# Fitting a nanobody to a DUF2914 domain

How do you cover a surface where greasy side chains sit among charged ones and exposed strand backbone? A binder has to shield the hydrocarbon from water while supplying partners for any polar groups it buries. That is the problem posed by this site on a DUF2914 domain-containing protein from a hydrothermal vent metagenome.

Target: MTEADDSLGKIYFFTNIRDLTGDTIIHRWIYKGKVKAEISFNIKGKRWRVWSSKNLWHTWTGQWKVEVVNQQNELLLTKIFEFRTVPLKKGTGKKNG

Starting nanobody: QVQLVESGGGLVQAGGSLRLSCAASGSISRVYRMGWYRQAPGKERELVAAIYGGGSTNYADSVKGRFTISRDNAKNTVYLQMNSLKPEDTAVYYCNFRELKSSDFDIYVTSYWGKGTPVTVSS

Predicted complex (target, then binder):
Amino acid sequence: MTEADDSLGKIYFFTNIRDLTGDTIIHRWIYKGKVKAEISFNIKGKRWRVWSSKNLWHTWTGQWKVEVVNQQNELLLTKIFEFRTVPLKKGTGKKNG
Amino acid sequence: QVQLVESGGGLVQAGGSLRLSCAASGSISRVYRMGWYRQAPGKERELVAAIYGGGSTNYADSVKGRFTISRDNAKNTVYLQMNSLKPEDTAVYYCNFRELKSSDFDIYVTSYWGKGTPVTVSS
């Protein structure tokens, strides 16, 4: 059995929120049209910064989308990014016992 | 420049009805919330009703079951149907639009206010 220890790509997404105290803001992570994660934030101040992250498997390359929605499921912001992995080095395979 | 034009206020007998309208002129790219506030003499301005872009609504307890907020997206217009009016509904009613702004990783709203339309409910 040959395994390569591919590090997971961890991607962070930040949103700065102003003047929406009392609202719930949701980061929705989407890959190939499917929601892979939703992270909710209760906005408790006039200026409020939130973030979420996701570990992406090395095979989940390509276009990702993070939709930012509110508690009424209204779209507030969309960001699209490309996830790419670094090719594994040949002949340096790691084996964890 | 965005201007909000309110109409429909006036004098009405208790138990009667009024319909307020508020239309936005100028450019509003994304309306986050439309709403009505009211202020009686000597009191603070209070939220009466709000409607969000997805259609959900919020009402003050004092008006639930009597007032209905609605909107016409094509006309950028919000309405307040006020039924079973009581003397305590007497106030100046203000239209409020919140425009959603987003840039890069920032999300916020900008508020616009109408000049107010007086409503007097006689006993």

Nothing here is measured: structures and outcomes alike are computed. Numbering runs sequentially along each chain, without an antibody scheme. Each design is made from the running best, initially the starting nanobody.

## G53R+L100V

The predicted verdict on G53R+L100V is a greatly impaired binder. In the starting design, the backbone of CDR2 Gly53 hydrogen-bonds to target Glu74, and CDR3 Leu100 rests against target Leu76. Arginine may crowd the turn, or valine may fall short, but the variant has no reliable pose to check.

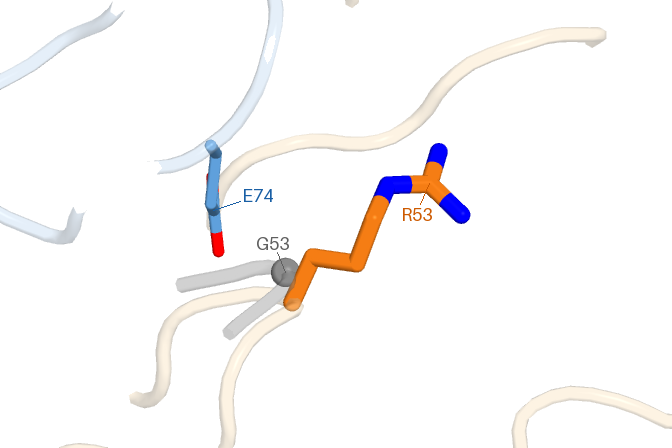
G53R beside target Glu74, with the old residue gray, the new one orange and the target blue. Each close-up shows one of several predicted models, with close polar atoms joined by dashes; the text counts only contacts that most of the models share.

## Y32W+I107T

Against the running best, Y32W+I107T likely loses heavily on predicted binding. CDR1 Tyr32 touches target Leu20 and Leu76 and hydrogen-bonds to Asp23 and Asn70. CDR3 Ile107 nestles among target Thr15, Ile17, Val68, Leu76 and Leu77. The variant cannot be placed confidently; losing the tyrosine hydroxyl and putting polar threonine in a greasy pocket are both plausible causes.

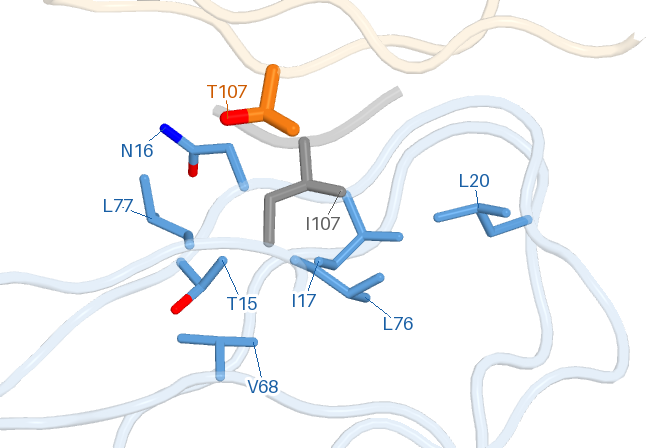
I107T, overlaid on the earlier pose, among target Ile17, Val68, Leu76 and Leu77.

## L100W+D104F

With L100W+D104F, modelled target engagement drops sharply. Tryptophan adds bulk where binder Leu100 meets target Leu76, while phenylalanine cannot reproduce binder Asp104's salt bridge to target Lys79. With the new pose uncertain, neither can be singled out.

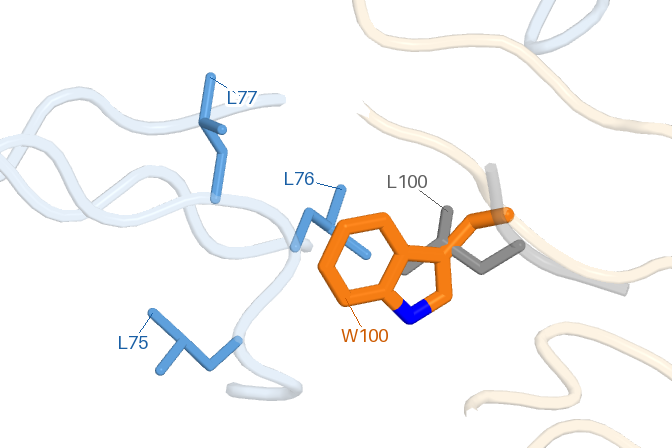
L100W near target Leu75, Leu76 and Leu77.

## I107T+Y108Q

The I107T+Y108Q variant is predicted to bind far less strongly. It gives up both the pocket-filling isoleucine and the Tyr108 ring that lies against target Arg18, and no dependable pose emerges. A second loss involving I107T casts suspicion on threonine without isolating it.

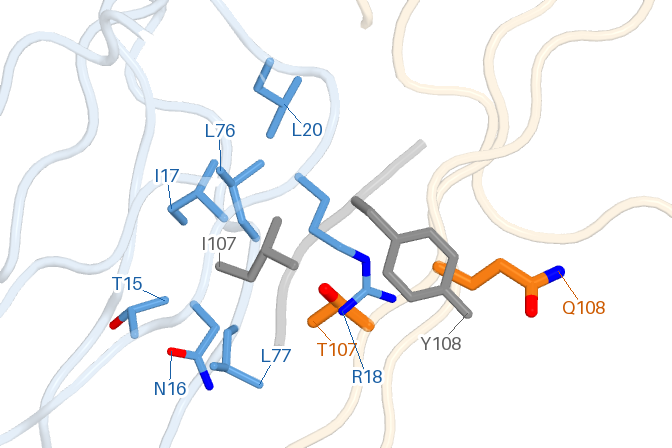
I107T+Y108Q, overlaid on the earlier pose, with target Ile17, Arg18 and Leu76.

## G54S+Y108W

The computed effect of G54S+Y108W on binding is positive, making this the running best. Binder Ser54 keeps glycine's backbone hydrogen bond to target Glu74 and adds packing there. Binder Trp108 still lies against target Arg18, and its broader ring may suit the flat, cationic guanidinium group. Either replacement could supply the gain.

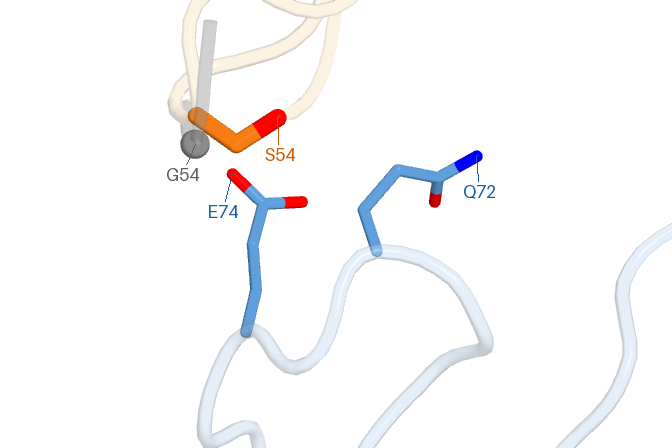
G54S beside target Gln72 and Glu74.

## Y32I+F105E

Y32I+F105E comes out as a severely impaired binder in the prediction. Isoleucine cannot make binder Tyr32's side-chain hydrogen bonds. Binder Phe105 leans on target Phe13 and Lys79, so glutamate trades a packing ring for a charge that is costly to bury. These are inferences, since the new pose is unresolved.

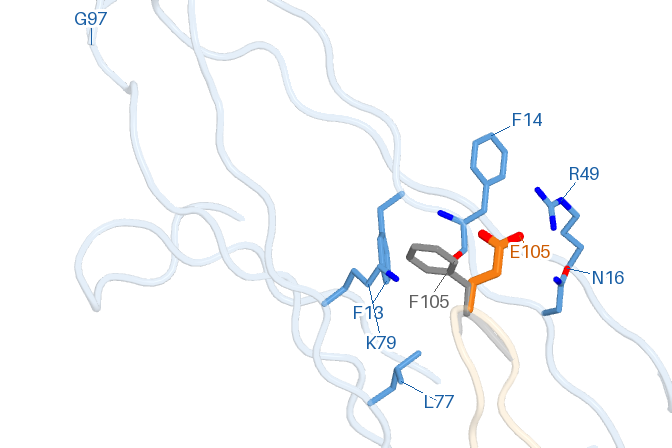
F105E with target Phe13, Phe14, Asn16 and Lys79.

## Y52E+D106F

Y52E+D106F is expected to lose badly to the running best. Binder Tyr52 covers target Gln72, while binder Asp106 hydrogen-bonds to target Asn16 and pairs with Arg18's charge. Removing both the ring and the carboxylate may explain why no convincing pose remains.

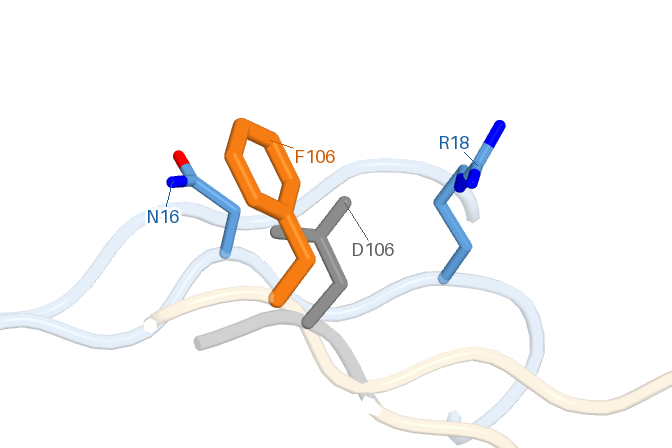
D106F beside target Asn16 and Arg18.

## Y52W+D104N

Y52W+D104N improves modelled target engagement, and both replacements carry forward. Binder Trp52 takes over the contact with target Gln72, perhaps covering it more fully. Binder Asp104 already lacks its salt bridge in the preceding running best, and asparagine preserves the backbone hydrogen bond to target Lys79, so the charge appears dispensable.

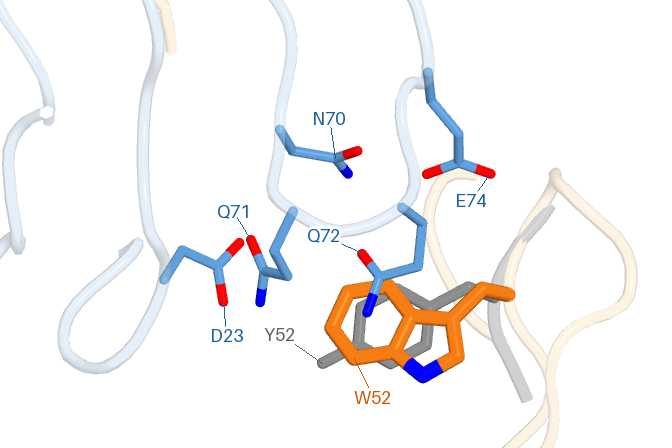
Y52W near target Gln71, Gln72 and Glu74.

## N104K+D106G

The N104K+D106G variant is computed to bind much more weakly. The hydrogen bonds from binder Asn104 to target Lys79 and from binder Asp106 to target Asn16 disappear. Nearby, binder Phe105 leaves target Phe13 and Lys79 despite gaining a backbone bond to Asn16, and binder Ile107 trades target Val68 for Leu20. Repulsion between lysines or glycine's flexibility could unsettle the loop.

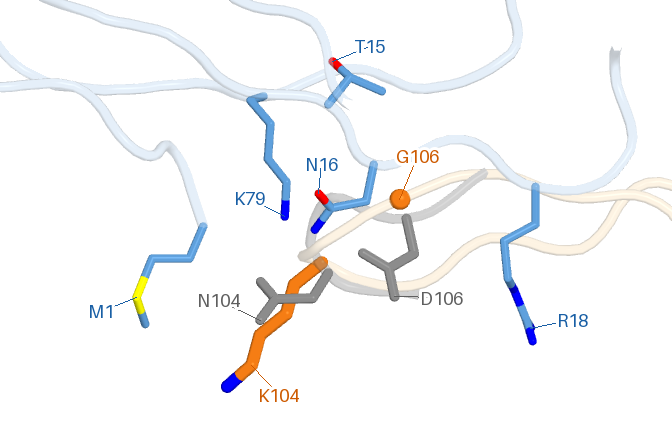
N104K+D106G with target Asn16, Arg18 and Lys79.

## G53P+D106H

The predicted effect of G53P+D106H on binding is negative. Binder Pro53 touches target Glu74 but loses glycine's hydrogen bond, as expected for a residue without a backbone NH. Binder His106 retains a hydrogen bond to target Asn16 and adds packing, which makes proline the likelier cause.

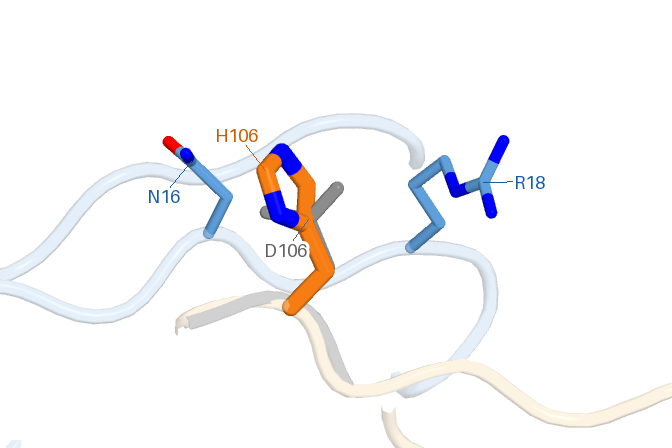
D106H beside target Asn16 and Arg18.

## N58D+S102T

For N58D+S102T, the predicted verdict is an improved binder, and it becomes the running best. Binder position 58 makes no persistent target contact with either side chain, and Thr102, like serine, only grazes target Leu76 and Leu77. The contacts do not explain this gain.

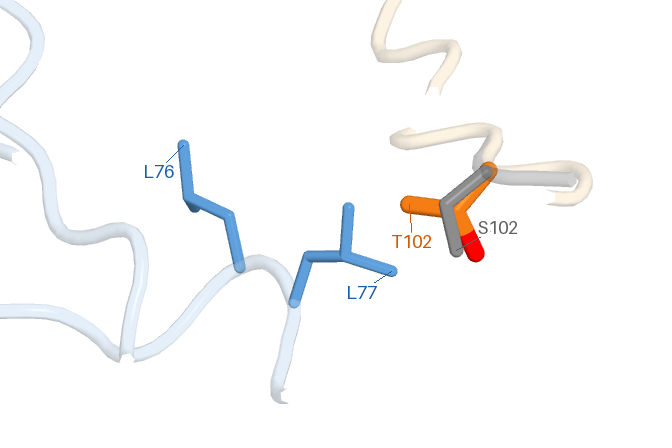
S102T near target Leu76 and Leu77.

## R30F+I107E

Against the running best, R30F+I107E likely loses by a wide margin on computed binding. Phenylalanine cannot replace binder Arg30's hydrogen bond to the backbone of target Leu75. Glutamate would bring a charge into the hydrophobic pocket that binder Ile107 fills, probably at a steep cost, though the variant has no trustworthy pose.

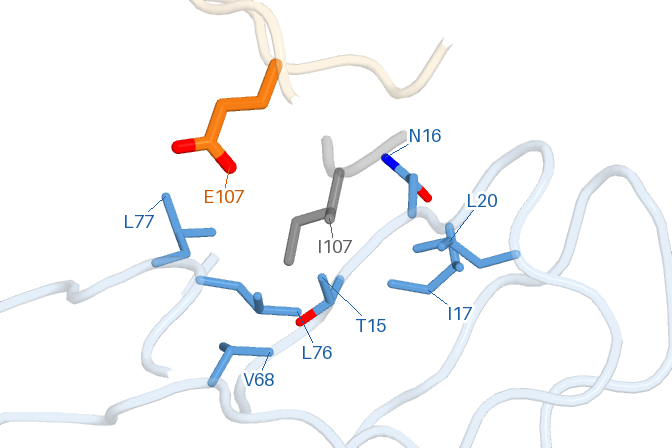
I107E, overlaid on the earlier pose, among target Ile17, Val68, Leu76 and Leu77.

## G53D+V109A

G53D+V109A greatly reduces predicted target engagement. Binder Asp53 loses the backbone hydrogen bond to target Glu74, possibly because the acids repel. Binder Ala109 gains a backbone bond to target Arg18 but gives up valine's packing against Asp19 and Leu20. Binder Tyr32 also loses its bond to target Asn70.

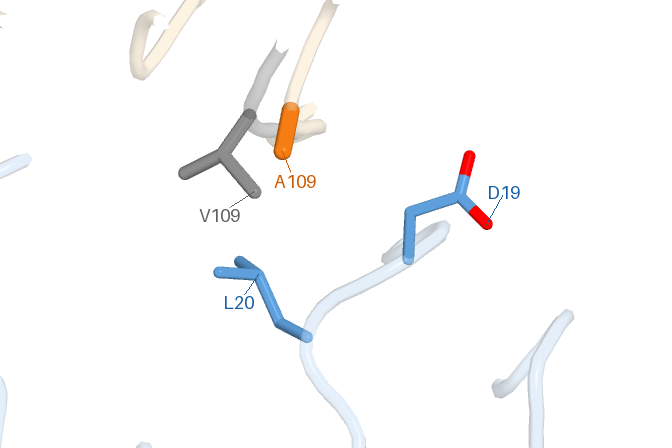
V109A beside target Asp19 and Leu20.

## Y32K+W52N

The Y32K+W52N variant is modelled as binding far less strongly. Binder Lys32 still touches target Leu20 and forms a salt bridge with Asp23, but drops tyrosine's contacts with Asn70 and Leu76. Binder Asn52 loses tryptophan's hold on target Gln71 and Gln72, and its neighbours Gly53 and Ser54 release target Glu74. The new ion pair apparently cannot offset these losses.

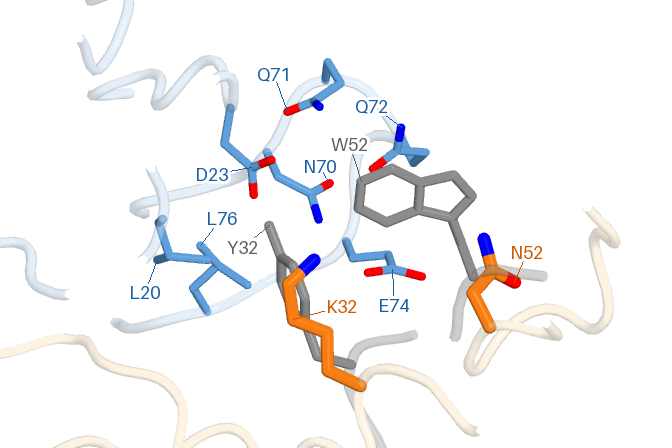
Y32K+W52N with target Leu20, Asp23, Asn70 and Gln72.

## R30Q+S56D

R30Q+S56D has a negative effect on predicted binding. Binder Gln30 only brushes target Leu75, whose backbone the longer arginine hydrogen-bonds. Binder Asp56 touches target Gln72 without serine's hydrogen bond. A new bond from binder Arg98 to the backbone of target Asp19 seems insufficient compensation.

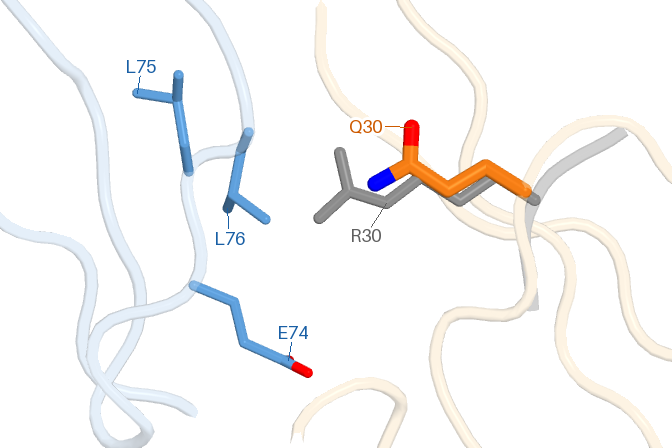
R30Q near target Glu74, Leu75 and Leu76.

## S54R+D106F

The computed verdict on S54R+D106F is an impaired binder. Binder Arg54 bonds to the backbone of target Gln72 and lies against Asn73 and Glu74, while binder Arg30 gains a salt bridge to that glutamate. Binder Phe106 covers target Asn16 and Arg18 but lacks aspartate's hydrogen bond. Backbone bonds from binder positions 53 and 54 to target Glu74, and from 104 to target Lys79, also vanish, which may outweigh the additions.

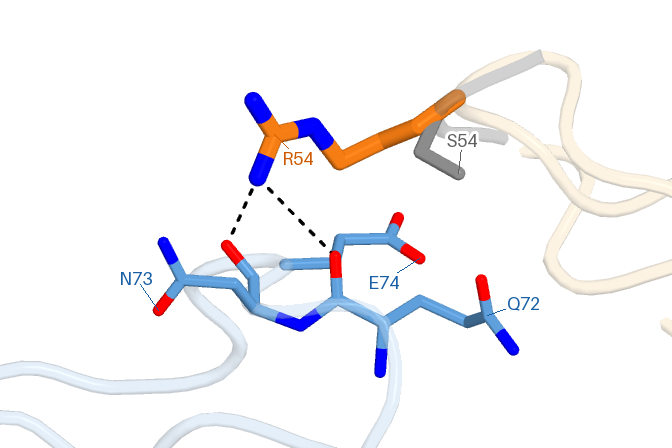
S54R beside target Gln72, Asn73 and Glu74.

## I107F+W108N

I107F+W108N is predicted to trail the running best badly. Phenylalanine is hydrophobic but may be the wrong shape for the pocket around binder Ile107, and asparagine removes the ring against target Arg18. No credible pose is available to separate these explanations.

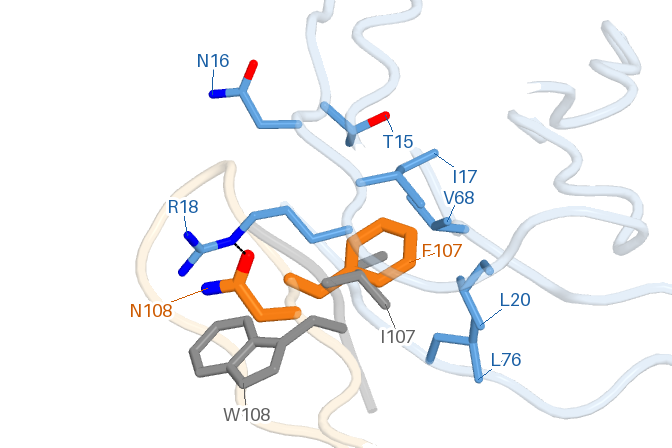
I107F+W108N, overlaid on the earlier pose, with target Ile17, Arg18, Val68 and Leu76.

## G54S+Y108W+Y52W+D104N+N58D+S102T

The overall best design carries these replacements. It has a confidently modelled interface and is predicted to bind far better than the starting nanobody.

Final sequence: QVQLVESGGGLVQAGGSLRLSCAASGSISRVYRMGWYRQAPGKERELVAAIWGSGSTDYADSVKGRFTISRDNAKNTVYLQMNSLKPEDTAVYYCNFRELKTSNFDIWVTSYWGKGTPVTVSS

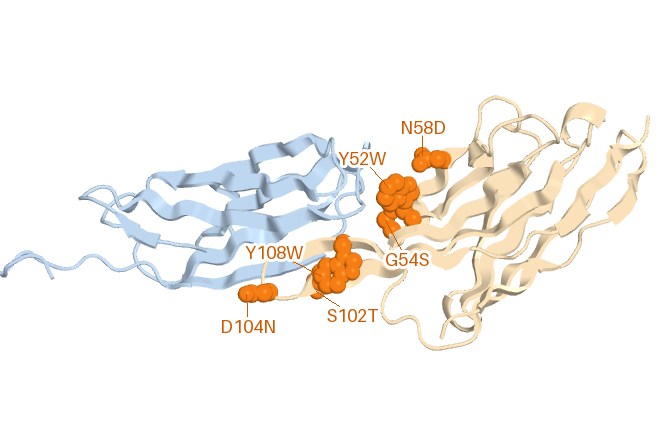
The final complex, with the target pale blue, the binder pale orange and the changed side chains as orange spheres.

## What this target wants

The predictions favor a CDR3 that pairs its backbone with target Asn16 and Arg18 through binder Phe105 and Ile107. Isoleucine suits the pocket formed by target Ile17, Val68, Leu76 and Leu77. Around it, the favored binder has aromatics at 105 and 108, aliphatic Leu100 and Val109, and small polar residues at 104 and 106.

In CDR1, the models favor Tyr32 for combining packing with hydrogen bonding, and Arg30 for reaching the target backbone. In CDR2, they favor a large aromatic at 52, Ser56 bonding to target Gln72, and small residues at 53 and 54 that present their backbone to target Glu74.

Because every replacement comes paired with another, individual preferences remain inferences. Still, the predictions argue against polar or bulkier residues at binder position 107, removing interface rings, replacing Gly53, and giving up backbone hydrogen bonds for extra side-chain contacts.